# A nanobody on the sheet face of an SCP2 domain

The surface our nanobody covers is a stretch of β-sheet, edged by loops and a little helix, where nonpolar side chains lie among charged ones. It belongs to an SCP2 domain-containing protein from Actinomycetota.

Target: MAVFKDAEEANGYIGRMFENVVAEPDFVNATQGTGLVLRLNYVEPETTILVDFPAQKVSYGDEAASAGNATVDLYMKCDDAHNFWLGKLNFPVAMAKKKIRMEGSTAKALKLLPLTKPLFAAYEQMLSDDGRTDLLAAS

Starting nanobody: EVQLVESGGGLVQPGRSLTLSCAASGSIIRPFIMGWYRQAPGKQRELVAAIRNSGTDYADSVKGRFTISRDNAKNSIYLQMNSLRPEDTALYYCARILLSDYEPDYWGQGTQVTVSS

In silico complex, binder last:
């Protein structure tokens, strides 16, 4: 069974994780000067999430998909995206198995590494705060 | 729901040109790899051309003769087919591709191209 029933639910968790952190002072300090604009291209269900770290803004759907300023694009199915943001997906292995596609600047992509662990923690905390133990157990 | 609708197929003489179009709905195609595939009678479906944000790829058999392009404002892709040959006769499909395995997640219904000598 798919983790998320529709785009609204996927945005409401993965998108909200980013909304919760893009303006936090410690997170802003970690992302300032990076120039990172991350686009998350998900299917099953279909949704696109754009995280513009310089602008501290998250956008969704057609606006996100149409944006011309993304510096890194990630592509995966929503179930894999959920496991990724829980920190359960081995990124190099998933890339080698072609479960994840990444496009964009290699230099910008490397700037994601210090961001991933704080985001994993934020995602887990958000799910716990919402009482979604069902989603915390998904793998 | 994502829908891909091809048009522009037909019967043409060898050496002539056709332009195929594929209009997408239910999804913005800009982030995706988009492709044209073809299937000749008795043969397996094969990739003809693909377009990514970073570039294009072509099958060796059509390189130099066919050009894929994308118009993001119209949410459409095109295949310009020049110097058509009888061996280009096939059902041509538009496809959307998420991942680098080039396994499409959506297909159009196809448009027939017939090159008659």
């Amino acid at each position: 069974m798919a983790v998320f029933k529709d785009a609204e639910e996927a945005n409401g968790y993965i998108g909200r994780m980013f909304e919760n952190v893009v303006a936090e002072p410690d997170f802003v300090n970690a992302t300032q000067g990076t120039g990172l604009v991350l686009r998350l291209n998900y299917v099953e269900p279909e949704t696109t999430i754009l995280v513009d770290f310089p602008a501290q803004k998250v956008s969704y759907g057609d606006e996100a998909a149409s944006a011309g300023n993304a510096t890194v694009d990630l592509y995966m199915k929503c179930d894999d995206a959920h496991n990724f943001w829980l920190g359960k997906l081995n990124f190099p292995v998933a890339m080698a198995k072609k479960k994840i596609r990444m496009e964009g600047s290699t230099a910008k992509a490397l700037k994601l590494l210090p961001l991933t662990k704080p985001l994993f923690a934020a995602y887990e905390q958000m799910l716990s705060d919402d009482g979604r133990t069902d989603l915390l157990a998904a793998s | 729901e994502v829908q891909l609708v091809e048009s522009g197929g037909g019967l043409v003489q060898p050496g002539r040109s056709l332009t195929l179009s594929c209009a997408a709905s239910g999804s913005i195609i800009r982030p995706f790899i988009m492709g044209w595939y073809r299937q000749a009678p008795g043969k397996q479906r094969e990739l003809v051309a693909a377009i990514r944000n970073s570039g294009t790829d072509y099958a060796d058999s059509v390189k130099g003769r066919f050009t894929i392009s994308r118009d993001n404002a119209k949410n459409s892709i095109y295949l310009q087919m020049n110097s058509l040959r009888p061996e280009d006769t096939a059902l041509y499909y538009c496809a959307r591709i998420l991942l680098s395995d080039y396994e499409p997640d959506y297909w159009g219904q196809g448009t027939q191209v017939t090159v008659s000598s």

Every structure and binding effect here is predicted by computation, not measured. Numbering runs sequentially along each chain, without an antibody scheme. Each trial changes binder residues in the best design so far, which I call the reference.

## Trial 1: I33->D + L98->E

I33, in CDR1, rests against target R101. L98, in CDR3, touches target V43, Y75 and M76, and its backbone hydrogen-bonds to R101. If these changes go ahead, the reference is predicted to remain by far the better binder. No reliable pose emerges, perhaps because burying carboxylates in place of nonpolar side chains is costly.

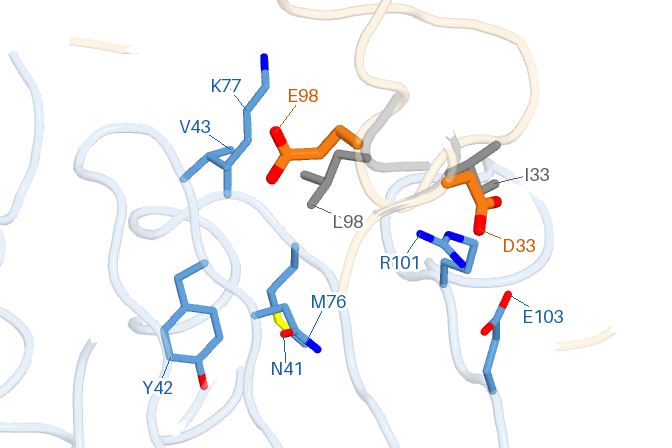
I33->D + L98->E laid onto the reference pose near target V43, M76 and R101, with old side chains gray, new ones orange and target residues blue. These views use one predicted model apiece and draw its polar contacts as dashes; the text follows the consensus of the predictions, so the two can differ.

## Trial 2: R96->V + L99->V

In CDR3, R96 forms a salt bridge with target E46, while L99 leans on target Y75 and I100. In this mutant, predicted binding is greatly diminished. The model cannot place it confidently. Valine lacks arginine's charge and leucine's reach, and either loss could matter.

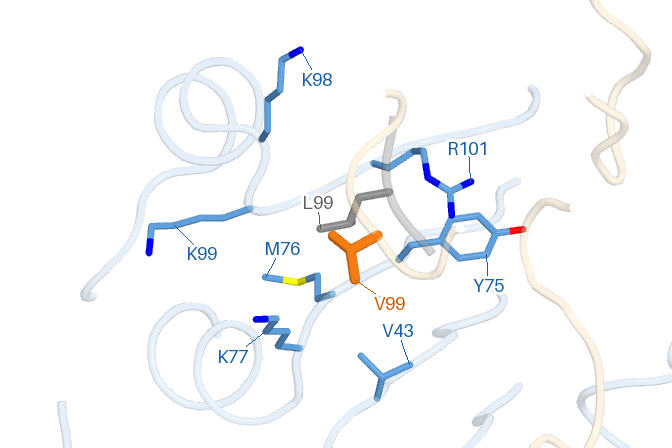
L99->V near target Y75, K98 and K99.

## Trial 3: S27->R + S100->K

S27, in CDR1, hydrogen-bonds to target E46; S100, in CDR3, grazes target K98 and R101. The pair leaves the nanobody a much weaker predicted binder, with no dependable pose. Those basic neighbours may repel the lysine, though this trial cannot separate the changes.

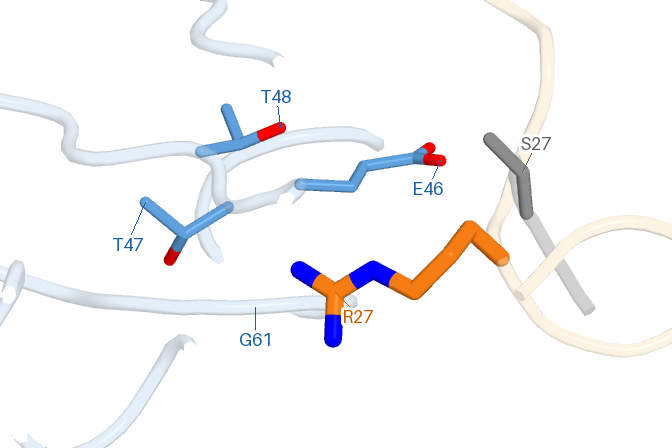
S27->R near target E46, T47 and T48.

## Trial 4: F32->K + L98->W

F32, in CDR1, touches target V43, as does binder L98, which also meets target Y75 and M76. With both changes in place, the nanobody is expected to bind worse. Its placement is uncertain. Lysine may suit this nonpolar patch poorly, or tryptophan may crowd it.

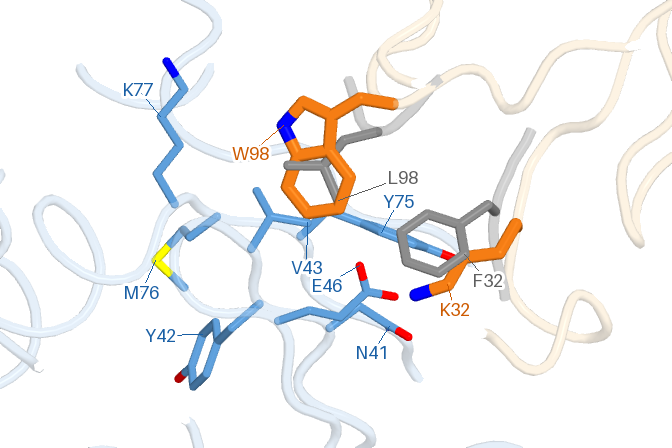
F32->K + L98->W near target V43, Y75 and M76.

## Trial 5: P31->D + R96->T

P31, in CDR1, sits against target N41 and A65, with a backbone hydrogen bond to Y75. Binder R96 pairs with target E46. I'd call this a heavy loser for predicted binding. Without a trustworthy pose, I can only suspect the missing salt bridge or a partly buried aspartate.

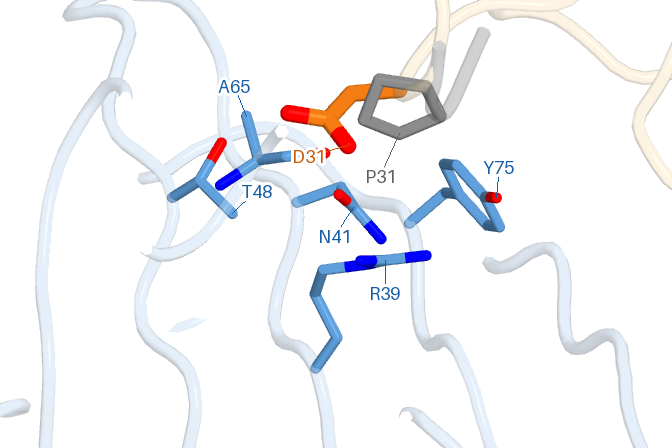
P31->D laid onto the reference pose near target N41, A65 and Y75.

## Trial 6: I28->Y + F32->R

In CDR1, I28 contacts target D62 and A65, and F32 covers target V43. The effect on the modelled hold: far looser. No convincing complex emerges. Extra bulk at 28 or charge at 32 could be responsible.

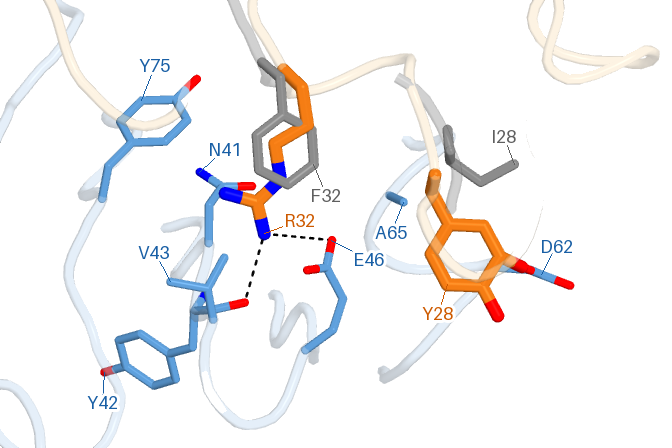
I28->Y + F32->R near target V43, D62 and A65.

## Trial 7: P31->V + D101->Q

P31 meets target N41, A65 and Y75, while D101, in CDR3, just brushes target K98. If we make these changes, the reference stays the better predicted binder. The pose is unresolved. Branched valine may fit the loop poorly, or a useful attraction to the target lysine may disappear.

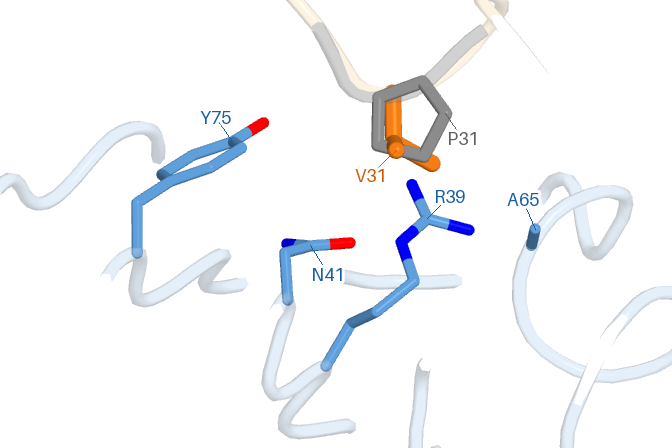
P31->V near target R39, N41, A65 and Y75.

## Trial 8: S54->D

S54, in CDR2, makes only glancing contact with target E103. In this mutant, predicted binding is enhanced, and it becomes the reference.

D54 sits near the like charge of target E103, which doesn't explain the gain. The benefit may be indirect: binder I28 and P31 gain packing against target S66 and Y75 respectively, and binder R30 hydrogen-bonds to the backbone of target A67.

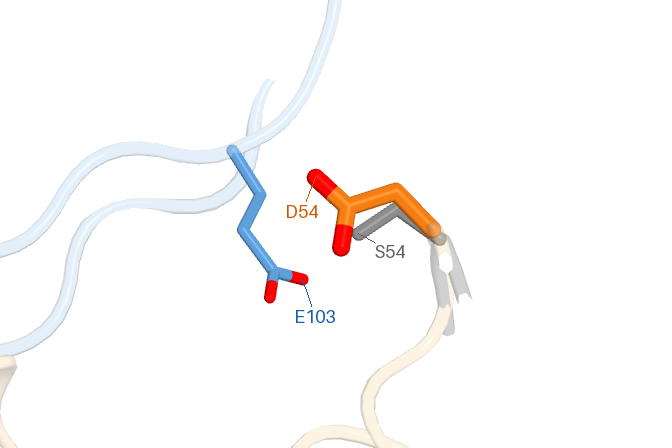
S54->D beside target E103.

## Trial 9: S27->R + S100->L

S27 hydrogen-bonds to target E46, and S100 skims target K98 and R101. These changes leave the nanobody a stronger predicted binder, and both carry forward.

R27 forms a salt bridge with target E46 and a hydrogen bond to T48, while binder L100 lies against target R101. Either could help. Trial 3 also contains R27, so its lysine now looks the likelier problem, although that variant lacks D54 too.

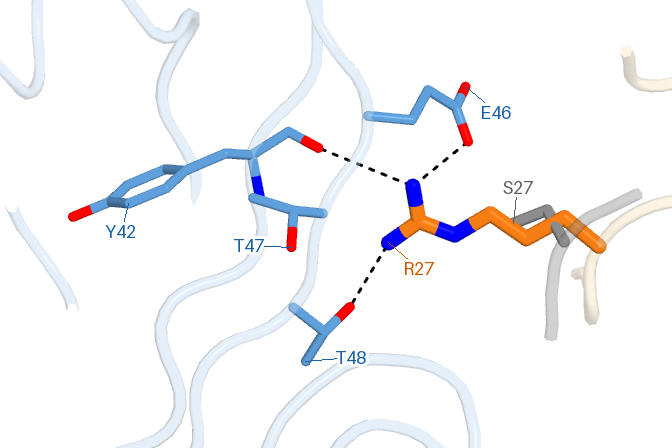
S27->R near target Y42, E46, T47 and T48.

## Trial 10: R30->S + L100->D

R30, in CDR1, hydrogen-bonds to the backbone of target A65 and lies near positively charged target R39. Binder L100 touches target R101. With both replaced, the nanobody is expected to bind about the same, so the reference stands.

S30 hardly reaches target A65, and D100 still contacts target R101. Reduced charge repulsion may offset the lost hydrogen bonding.

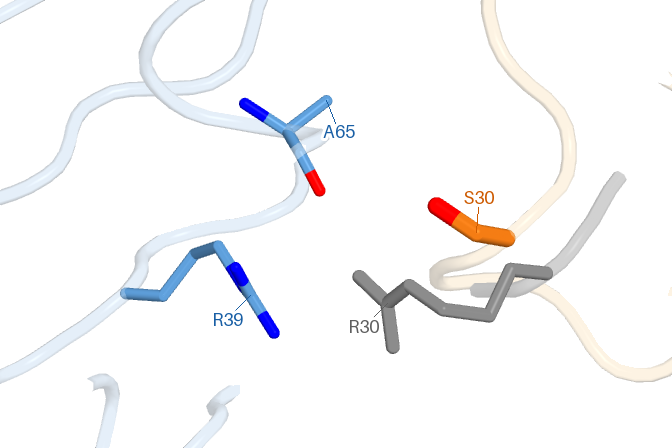
R30->S near target R39 and A65.

## Trial 11: N53->F + L99->F

N53, in CDR2, hydrogen-bonds to target E103; L99 nestles against target Y75, K99 and I100. I'd call this pair a big loser for predicted binding.

F53 loses the hydrogen bond. F99 gives up target Y75 while picking up K98 and R101, and binder L98 loses target M76. The larger ring may displace CDR3, though either change could contribute.

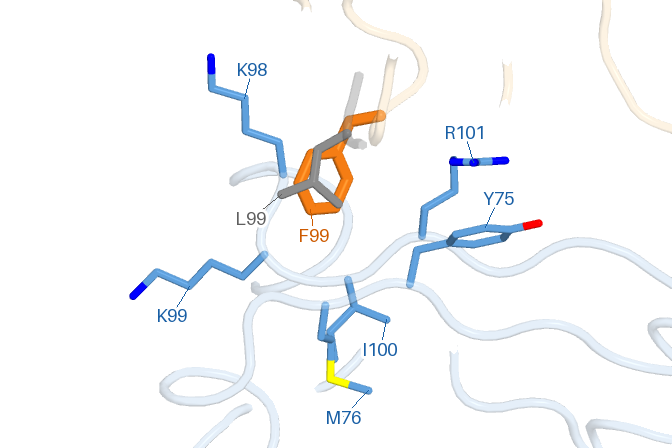
L99->F near target Y75, K98, I100 and R101.

## Trial 12: L99->F + D105->Y

L99 touches target Y75, K99 and I100, while D105, in CDR3, lies near the like charge of target E46. The effect on the computed hold: much looser.

Y105 gains packing against target V43 and E44 and a hydrogen bond to the latter, but binder F32 loses target V43. F99 again abandons target Y75, making it the common suspect, though it is not tested alone.

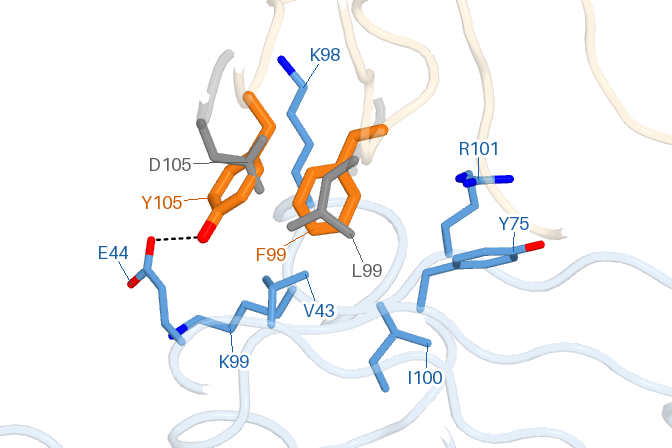
L99->F + D105->Y near target V43, E44, Y75 and I100.

## Trial 13: R30->Y

R30 bonds to the backbone of target A65, close to target R39. If this change goes ahead, the reference is predicted to remain the better binder.

Y30 loses that bond and scarcely touches target R39. Serine also loses it in trial 10, without net cost, so the ring may fit poorly, or the accompanying D100 may compensate there.

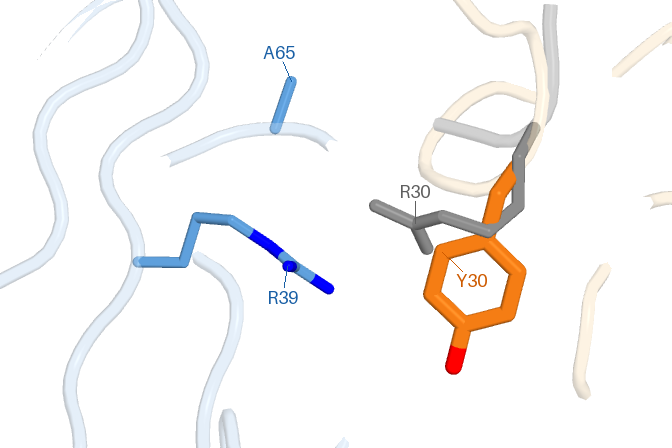
R30->Y near target R39 and A65.

## Trial 14: P31->L + L100->F

In the reference, P31 makes a backbone hydrogen bond to target R101, which binder L100 also touches. This mutant's predicted binding is enhanced, and both changes are kept.

L31 packs against target R39 and A65, and its backbone bonds to both Y75 and R101. Binder F100 stays on target R101. Leucine offers more reach and a backbone NH that proline lacks, while an aromatic ring suits an arginine neighbour. Either may supply the gain.

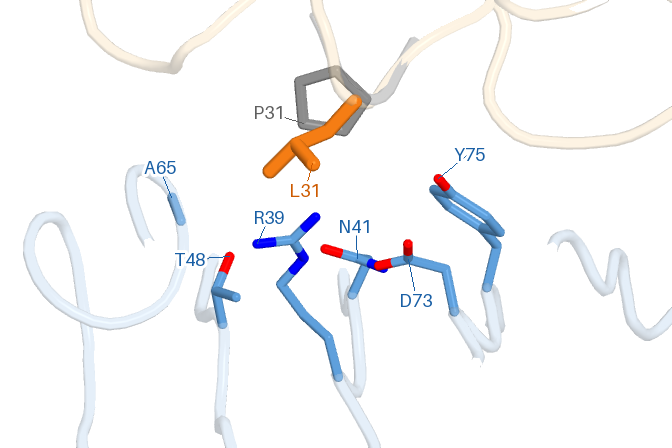
P31->L near target R39, A65 and Y75.

## Trial 15: R30->M + D101->K

R30 bonds to the backbone of target A65, and D101 now rests against target K98. The pair leaves the nanobody a far weaker predicted binder, with no credible pose. Since serine at 30 is tolerated in trial 10, I suspect the charge reversal beside target K98, without clearing methionine.

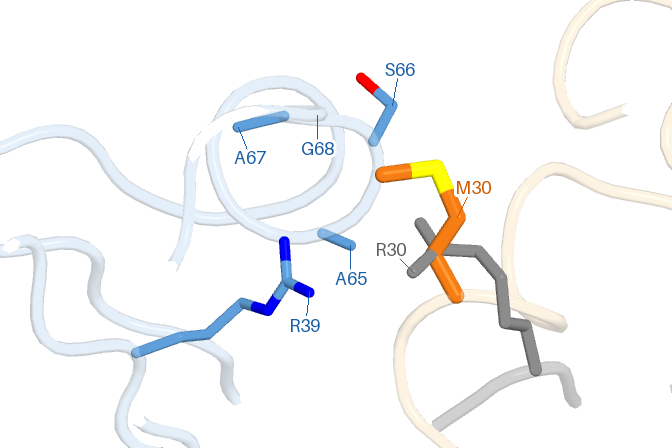
R30->M near target R39, A65 and S66.

## S27->R + P31->L + S54->D + S100->F

The best design is the variant from trial 14. It has a confidently modelled interface and is predicted to bind far better than the start.

Final nanobody: EVQLVESGGGLVQPGRSLTLSCAASGRIIRLFIMGWYRQAPGKQRELVAAIRNDGTDYADSVKGRFTISRDNAKNSIYLQMNSLRPEDTALYYCARILLFDYEPDYWGQGTQVTVSS

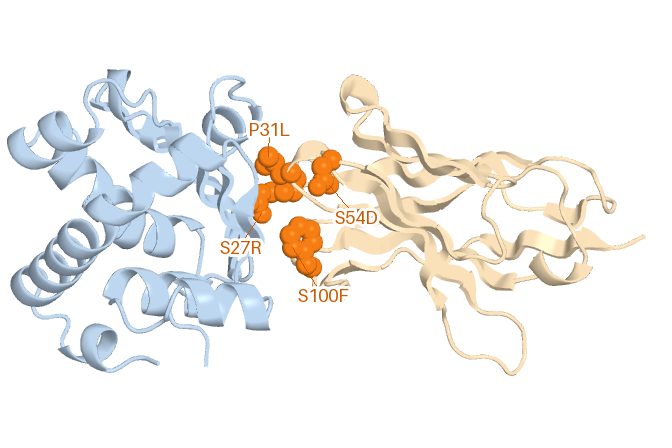
The whole final complex, with the target pale blue, the binder pale orange and side chains that differ from the start as orange spheres.

So what does this target want? The predictions favor a nonpolar centre, with binder F32, L98 and L99 covering target V43, Y75, M76 and I100. Alongside it, binder I28 and L31 meet target A65, and binder I33 and F100 flank target R101.

Around that centre, they favor polar partners: arginines at binder positions 27 and 96 for target E46, N53 for target E103, and D101 beside target K98. Aspartate at 54 is also favored, for reasons that remain unclear.

The predictions argue against charges at binder positions 32, 33 and 98, larger rings at 98 and 99, tyrosine at 30, and lysine at 100 or 101, facing the target's basic edge. Apart from that tyrosine, these cautions rest on paired changes, so treat each as an inference.